Student: The target is a gliding motility-associated C-terminal domain-containing protein from Bacteroidota.

Target sequence: MKVINYISIFLTLVSFSALAQEIDRSVIGVTGSEGSNGNTIVTSTIGETVIQTLDNAPYFYTQGFQQPVRIQDLIFYDITVEPASCIGQNNGFARIENITGCSGPYTILWSNGKTGSFNGNLGAGEYSVQITSSDNCTSQNYNFTVGTISNAPCILKFYSGITPNADDINDKWVIDNIEAFPENEVNIFNRLGNRIYKATNYNNNNVVWSGQNLSGGNSPSDTYFFVFEASGVIEKGWIELTR

Starting minibinder: SELQRVLNLSKMLRNMLKQDIHELEKYIREEGPDDEAAKANLRFLRAILAATEALMAEIKRDMAEEAAQ

Here is the predicted structure of the unmutated complex.
Amino acid sequence: MKVINYISIFLTLVSFSALAQEIDRSVIGVTGSEGSNGNTIVTSTIGETVIQTLDNAPYFYTQGFQQPVRIQDLIFYDITVEPASCIGQNNGFARIENITGCSGPYTILWSNGKTGSFNGNLGAGEYSVQITSSDNCTSQNYNFTVGTISNAPCILKFYSGITPNADDINDKWVIDNIEAFPENEVNIFNRLGNRIYKATNYNNNNVVWSGQNLSGGNSPSDTYFFVFEASGVIEKGWIELTR
Amino acid sequence: SELQRVLNLSKMLRNMLKQDIHELEKYIREEGPDDEAAKANLRFLRAILAATEALMAEIKRDMAEEAAQ
């Protein structure tokens, strides 16, 4: 009962998509005359499908129905794309789900060389993905952009205190967004101006200050001073060590 | 099932619309930031995409109701 209604709505959406594609070609066609992408060729094929409904309005979604291309020879899937938090962070991702059509299992290949349904640790940029079934059906290449939630470069945040008392709370000095500045140098000084810590490539993990001095012993509770350097940026500030 | 077939075709249309939107967004960003006709078509494509996703949600709801019987 409702299936006929759904088919009618679907065909209407295909017709609107065909109109939108014709508008795009008139706007863009001067710049991409011969298959500057596959869209021109695919659009002509879709127009042939619409000929069964309208005599001369081609569109490529409906072309798949006109050719002797069976539904079992197509791959269907869901894709989710999530942006990175800021420019320089690599915490964006893309995910493929609910793959059907053709014969599984499926091979998923991303433009950055990763495989499988999840592609994480993505920075802002252009990517693509293609799915191949075990019986050699291949999806069209799906192009997408990983953007950023913030259009600004990632801002370093230097926390002003540590409490290295082994309670896993503020036991180490954290620099937010340090991942965007992997080549860096940190120097920490006491009140007398003596350097008590130096590290390159500070990362909040295995290269991190937990209140130790250069001898490996514990620095006492006091105010310390840091100098951070990366990519010609110098930041200075204070760290309160409380025991 | 017929509902699954319409859903699969609707997924294909949604993915193709997303590709068209992606390419038009790229064109506007890189070559035609002042092209008002392109921006108007982008709004049209986004409306078609939203309608396609609404159709898919209705089909999924009906498929879930049939499975519960």

Tutor: Every structure and outcome here is a computed prediction, with no laboratory measurement behind it.

Student: The first step is K11H. Binder K11, in helix 1, forms a salt bridge with target D78. How does the substitution change affinity?

Tutor: It is predicted to lower it sharply. The variant cannot be placed on the target with confidence, plausibly because histidine, shorter and mostly neutral, cannot replace that charge pair.

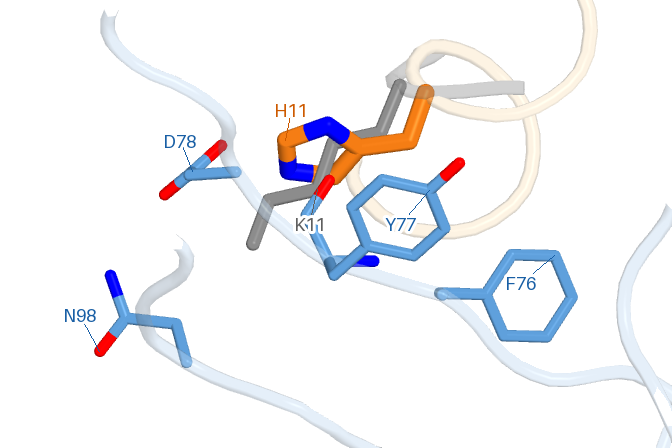
K11H near target F76, Y77 and D78, with the old side chain gray, the new one orange and target residues blue. In every panel, a dashed line is a polar contact in that particular model; the description keeps to bonds found in a majority of the models.

Student: Binder E58, in helix 2, rests against target Y6. Would E58S disrupt binding?

Tutor: No, predicted binding looks undisturbed. Serine still touches Y6 and adds a backbone hydrogen bond, so the long acidic side chain seems dispensable. The starting design remains the incumbent, the best so far.

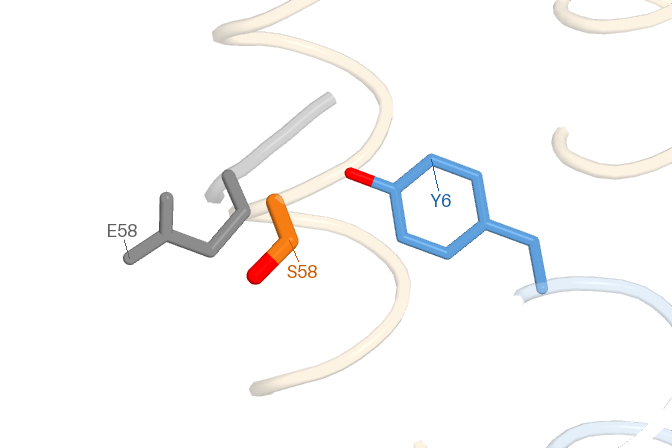
E58S beside target Y6.

Student: Binder D20, in helix 1, only grazes target Q21. After D20V, how well does the design bind?

Tutor: Probably less well than before. Valine just brushes target D24; binder M16 gains target I46, while binder F44 loses target L19. A branched, nonpolar residue may suit neither the helix nor these polar neighbours.

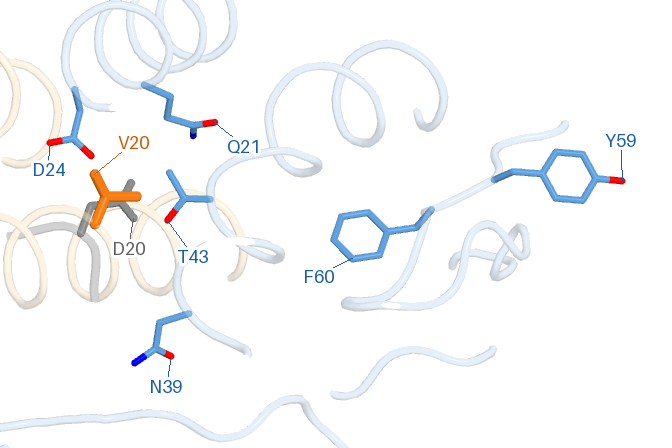
D20V with target Q21, D24 and N39.

Student: Next is E58D+D62M. Both original residues touch target Y6, and D62 also hydrogen-bonds to it and pairs with target K2. What happens to affinity?

Tutor: It probably falls, and no reliable binding arrangement emerges. Since position 58 tolerates serine, I suspect the loss of D62's polar bonds, though neither substitution is tested alone.

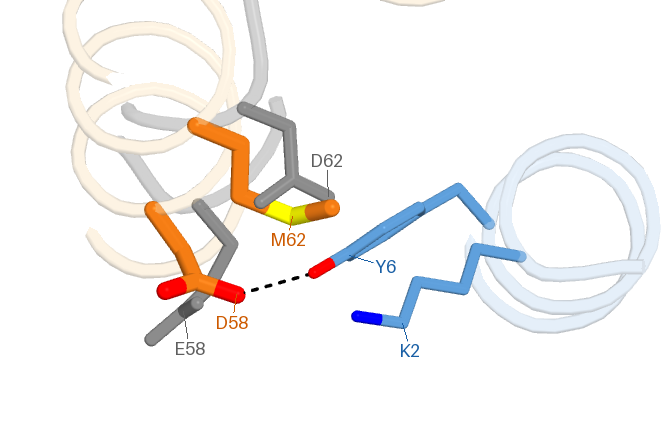
E58D+D62M with target K2 and Y6.

Student: Would D20Q+A37L disrupt binding? Binder D20 hardly reaches target Q21, and A37, in helix 2, hardly reaches target V27.

Tutor: No, it is predicted to enhance binding, and this becomes the incumbent. Q20 settles against target Q21, and L37 against target I23 and V27. Longer side chains seem to close both gaps with matching chemistry, but the credit cannot be divided.

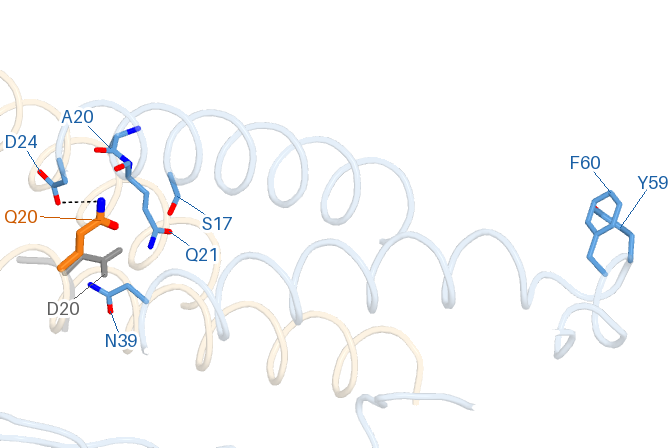
D20Q among target S17, A20, Q21 and D24.

Student: In helix 1, binder L13 contacts target F10, L13 and V14, while L17 skims target S17. How well does the incumbent bind after L13I+L17K?

Tutor: Probably less well. K17 hydrogen-bonds to target S17, but I13 keeps only target F10, and binder V6 and Y27 lose contacts too. The new bond may not repay the lost hydrophobic packing.

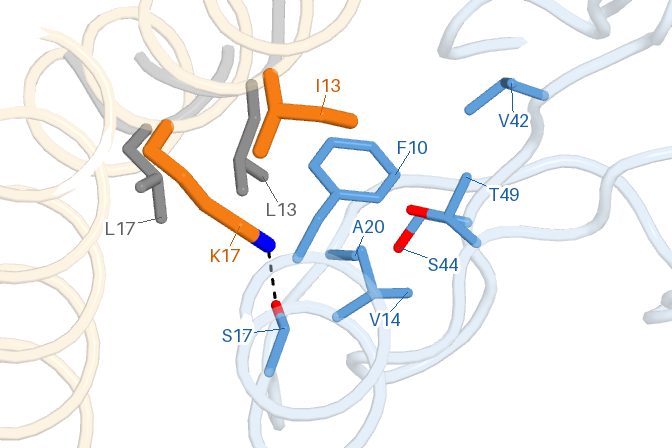
L13I+L17K with target F10, V14 and S17.

Student: Nearby, binder L9 lies against target F10 and I71, and S10 grazes that same phenylalanine. How does L9I+S10I change affinity?

Tutor: It probably lowers it greatly, leaving no dependable model of the complex. Isoleucine branches close to the backbone and could crowd this patch, though either substitution might be responsible.

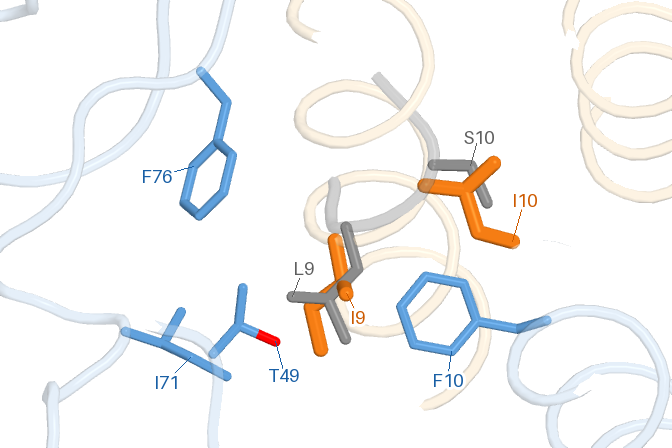
L9I+S10I with target F10, T49 and I71.

Student: Would L17I+Q20K disrupt binding? Binder L17 scarcely meets target S17, and Q20 leans on target Q21.

Tutor: No, modelled binding is about the same, so the incumbent stays. I17 remains peripheral, while K20 touches target I23 and forms a salt bridge with D24. Binder L37 loses target I23 and V27, and binder N41 loses packing against target A20, perhaps cancelling the gain.

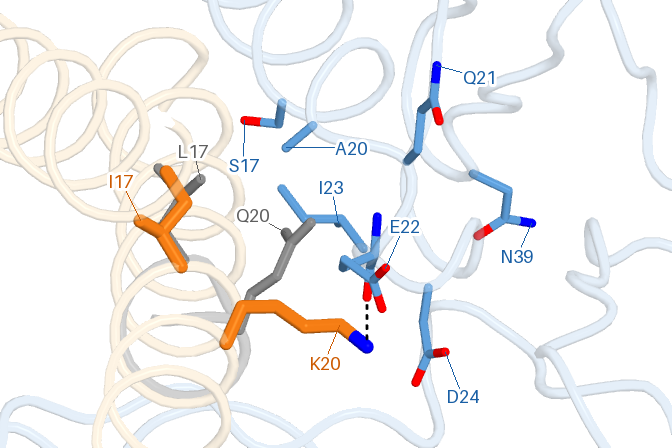
L17I+Q20K with target S17, Q21, I23 and D24.

Student: Binder L24, in helix 1, lightly touches target D24, and D62 bonds with target K2 and Y6. After L24Y+D62F, how good is binding?

Tutor: Probably far weaker. Neither ring finds a stable contact, the binder shifts, and its E2 and V6 lose their hold near the target's N-terminus. Removing D62's bonds is again a plausible cause, although bulk at 24 may contribute.

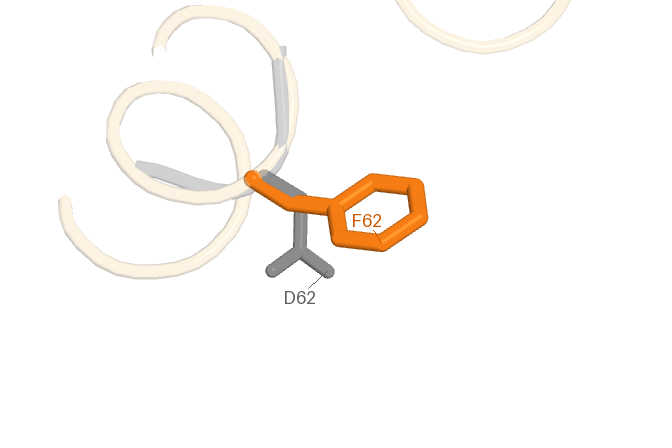
D62F, with the old binder laid onto the new pose and no target residue near enough to draw.

Student: Binder D35, in the loop between the helices, just brushes target V27. What does D35N do to affinity?

Tutor: It probably raises it, and the substitution joins the incumbent. N35 is still only marginally in touch with V27, while binder I48 gains target L13. The local contacts do not explain the improvement.

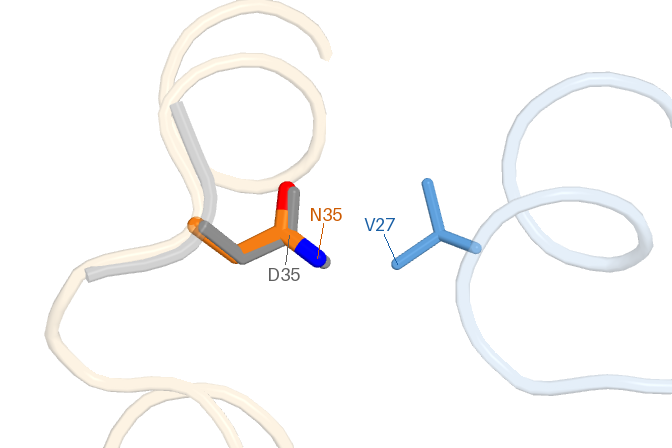
D35N beside target V27.

Student: Binder Y27, in helix 1, covers target V27 and I28. Would Y27V disrupt binding?

Tutor: Yes, binding is predicted to weaken. Valine retains only target I28, presumably being too short to span the patch as the ring does.

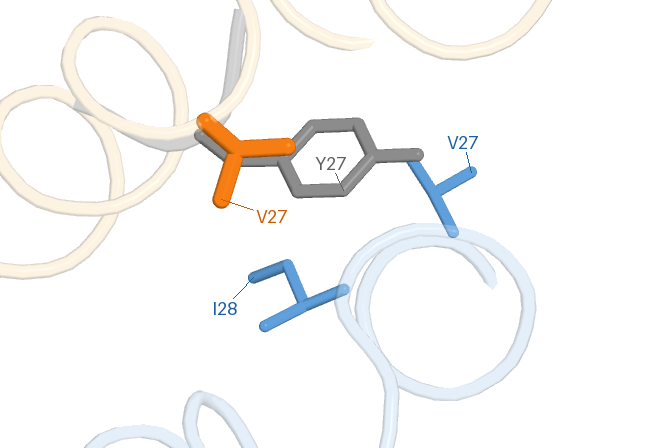
Y27V with target V27 and I28.

Student: Binder H22, in helix 1, hydrogen-bonds to target E126 and T145 and lies along N143, F144 and T145. After H22Q, how well does the design bind?

Tutor: Probably better, making this the incumbent. Q22 keeps contact with target F144 and T145 and hydrogen-bonds to the T145 backbone, so a flexible amide may fit this strand better. Elsewhere, binder R5, S10 and M16 gain contacts, while R14 and Q20 give some up.

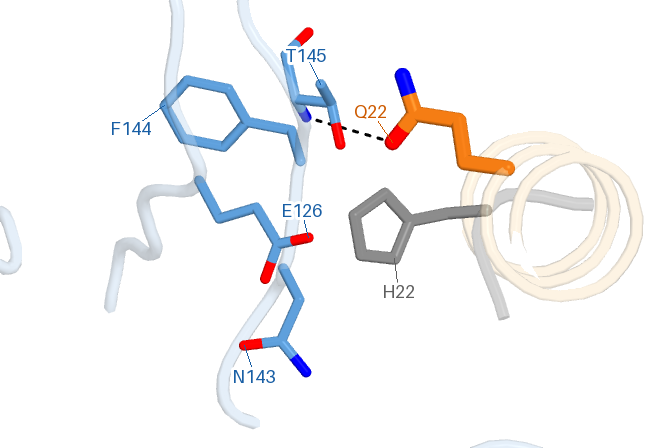
H22Q with target E126, N143, F144 and T145.

Student: Binder M12, in helix 1, nestles among target I46, L74 and F76. How does M12R change affinity?

Tutor: A large drop is predicted, with no trustworthy placement of the binder. The likely reason is the cost of burying a charge among hydrophobic side chains.

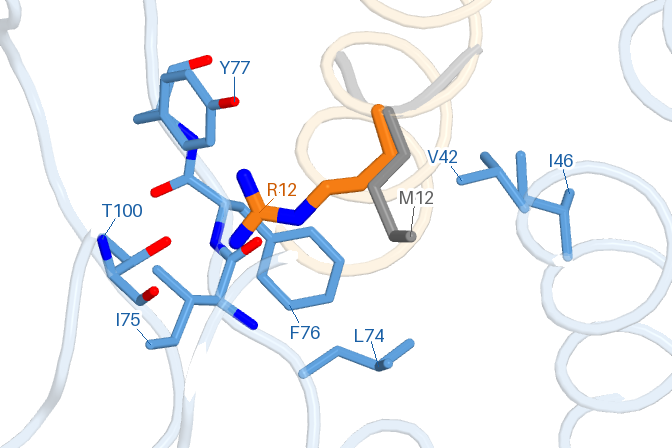
M12R laid onto the earlier design's pose, with target I46, L74 and F76.

Student: Binder S10 now sits against target F10, and Q20 hydrogen-bonds to target D24. Would S10F+Q20K disrupt binding?

Tutor: Yes, severely, according to the prediction. The new phenylalanine touches target Y6 and F10, and K20 hydrogen-bonds to target Q21. Despite other gains, binder R5 and L9 lose target I71, and binder M16 loses target N39. Q20K is tolerated alongside L17I, which hints that the ring pushes helix 1 out of place, but the backgrounds differ.

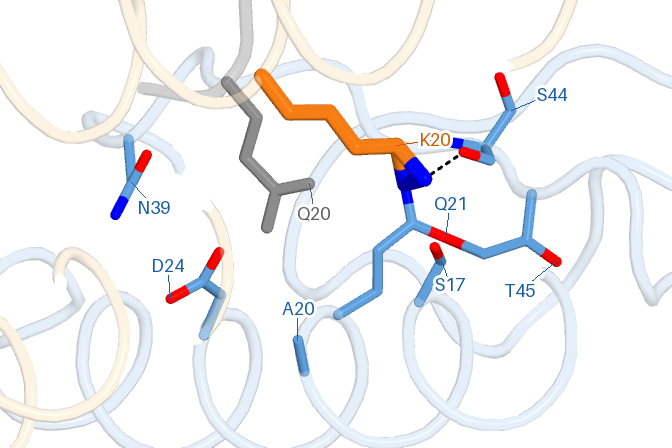
Q20K with target S17, Q21 and D24.

Student: Binder R5, early in helix 1, touches target I71. After R5I, how well does the design bind?

Tutor: Probably about as well as before, so the incumbent stands. I5 also touches target I71, although binder L9 loses it. That contact apparently does not need a charge.

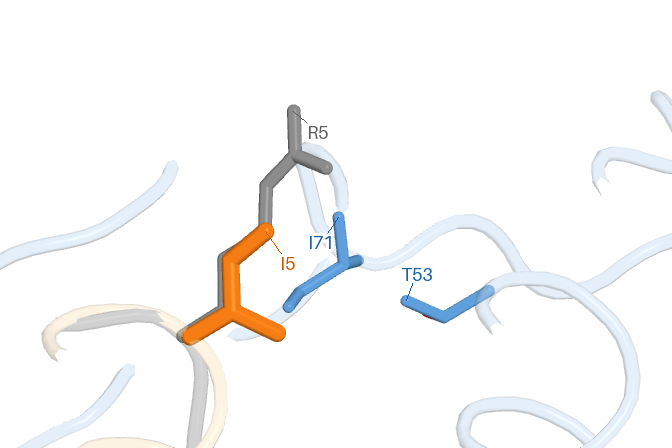
R5I with target T53 and I71.

Student: Which design is best overall?

Tutor: The one carrying D20Q+H22Q+D35N+A37L, which has a confidently modelled interface and is predicted to bind far better than the start.

Final sequence: SELQRVLNLSKMLRNMLKQQIQELEKYIREEGPDNELAKANLRFLRAILAATEALMAEIKRDMAEEAAQ

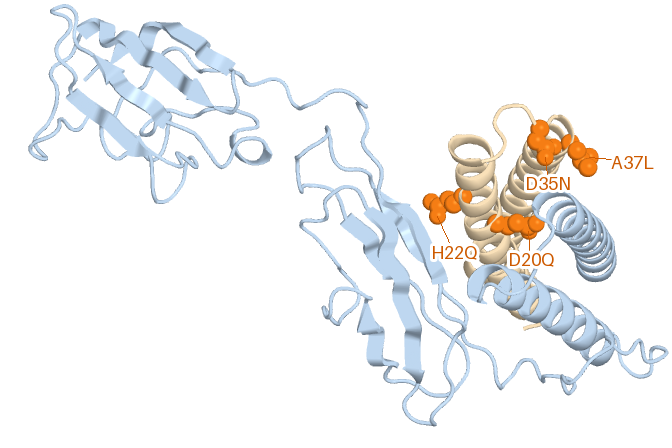
The final complex, with the target pale blue, the binder pale orange and the side chains of D20Q+H22Q+D35N+A37L as orange spheres.

Student: What does this target want from a binder?

Tutor: The predictions favor a hydrophobic centre: leucines at binder positions 9 and 13 against target F10, and methionine at 12 among target I46, L74 and F76. Around target V27, they favor a large ring at binder 27 and leucine at 37, the latter introduced together with glutamine at 20. Binder F44, I48 and L55 add packing but are untested.

Among polar positions, they favor lysine at 11 for target D78, aspartate at 62 for target K2 and Y6, glutamine at 22 for the backbone of target T145, and asparagine at loop position 35. Binder positions 5 and 58 look more forgiving.

They argue against a charge at 12, histidine at 11, and valine at 20 or 27. With less certainty, since these come from paired substitutions, they also discourage isoleucine at 9 or 13, bulk at 10, and a hydrophobic residue at 62.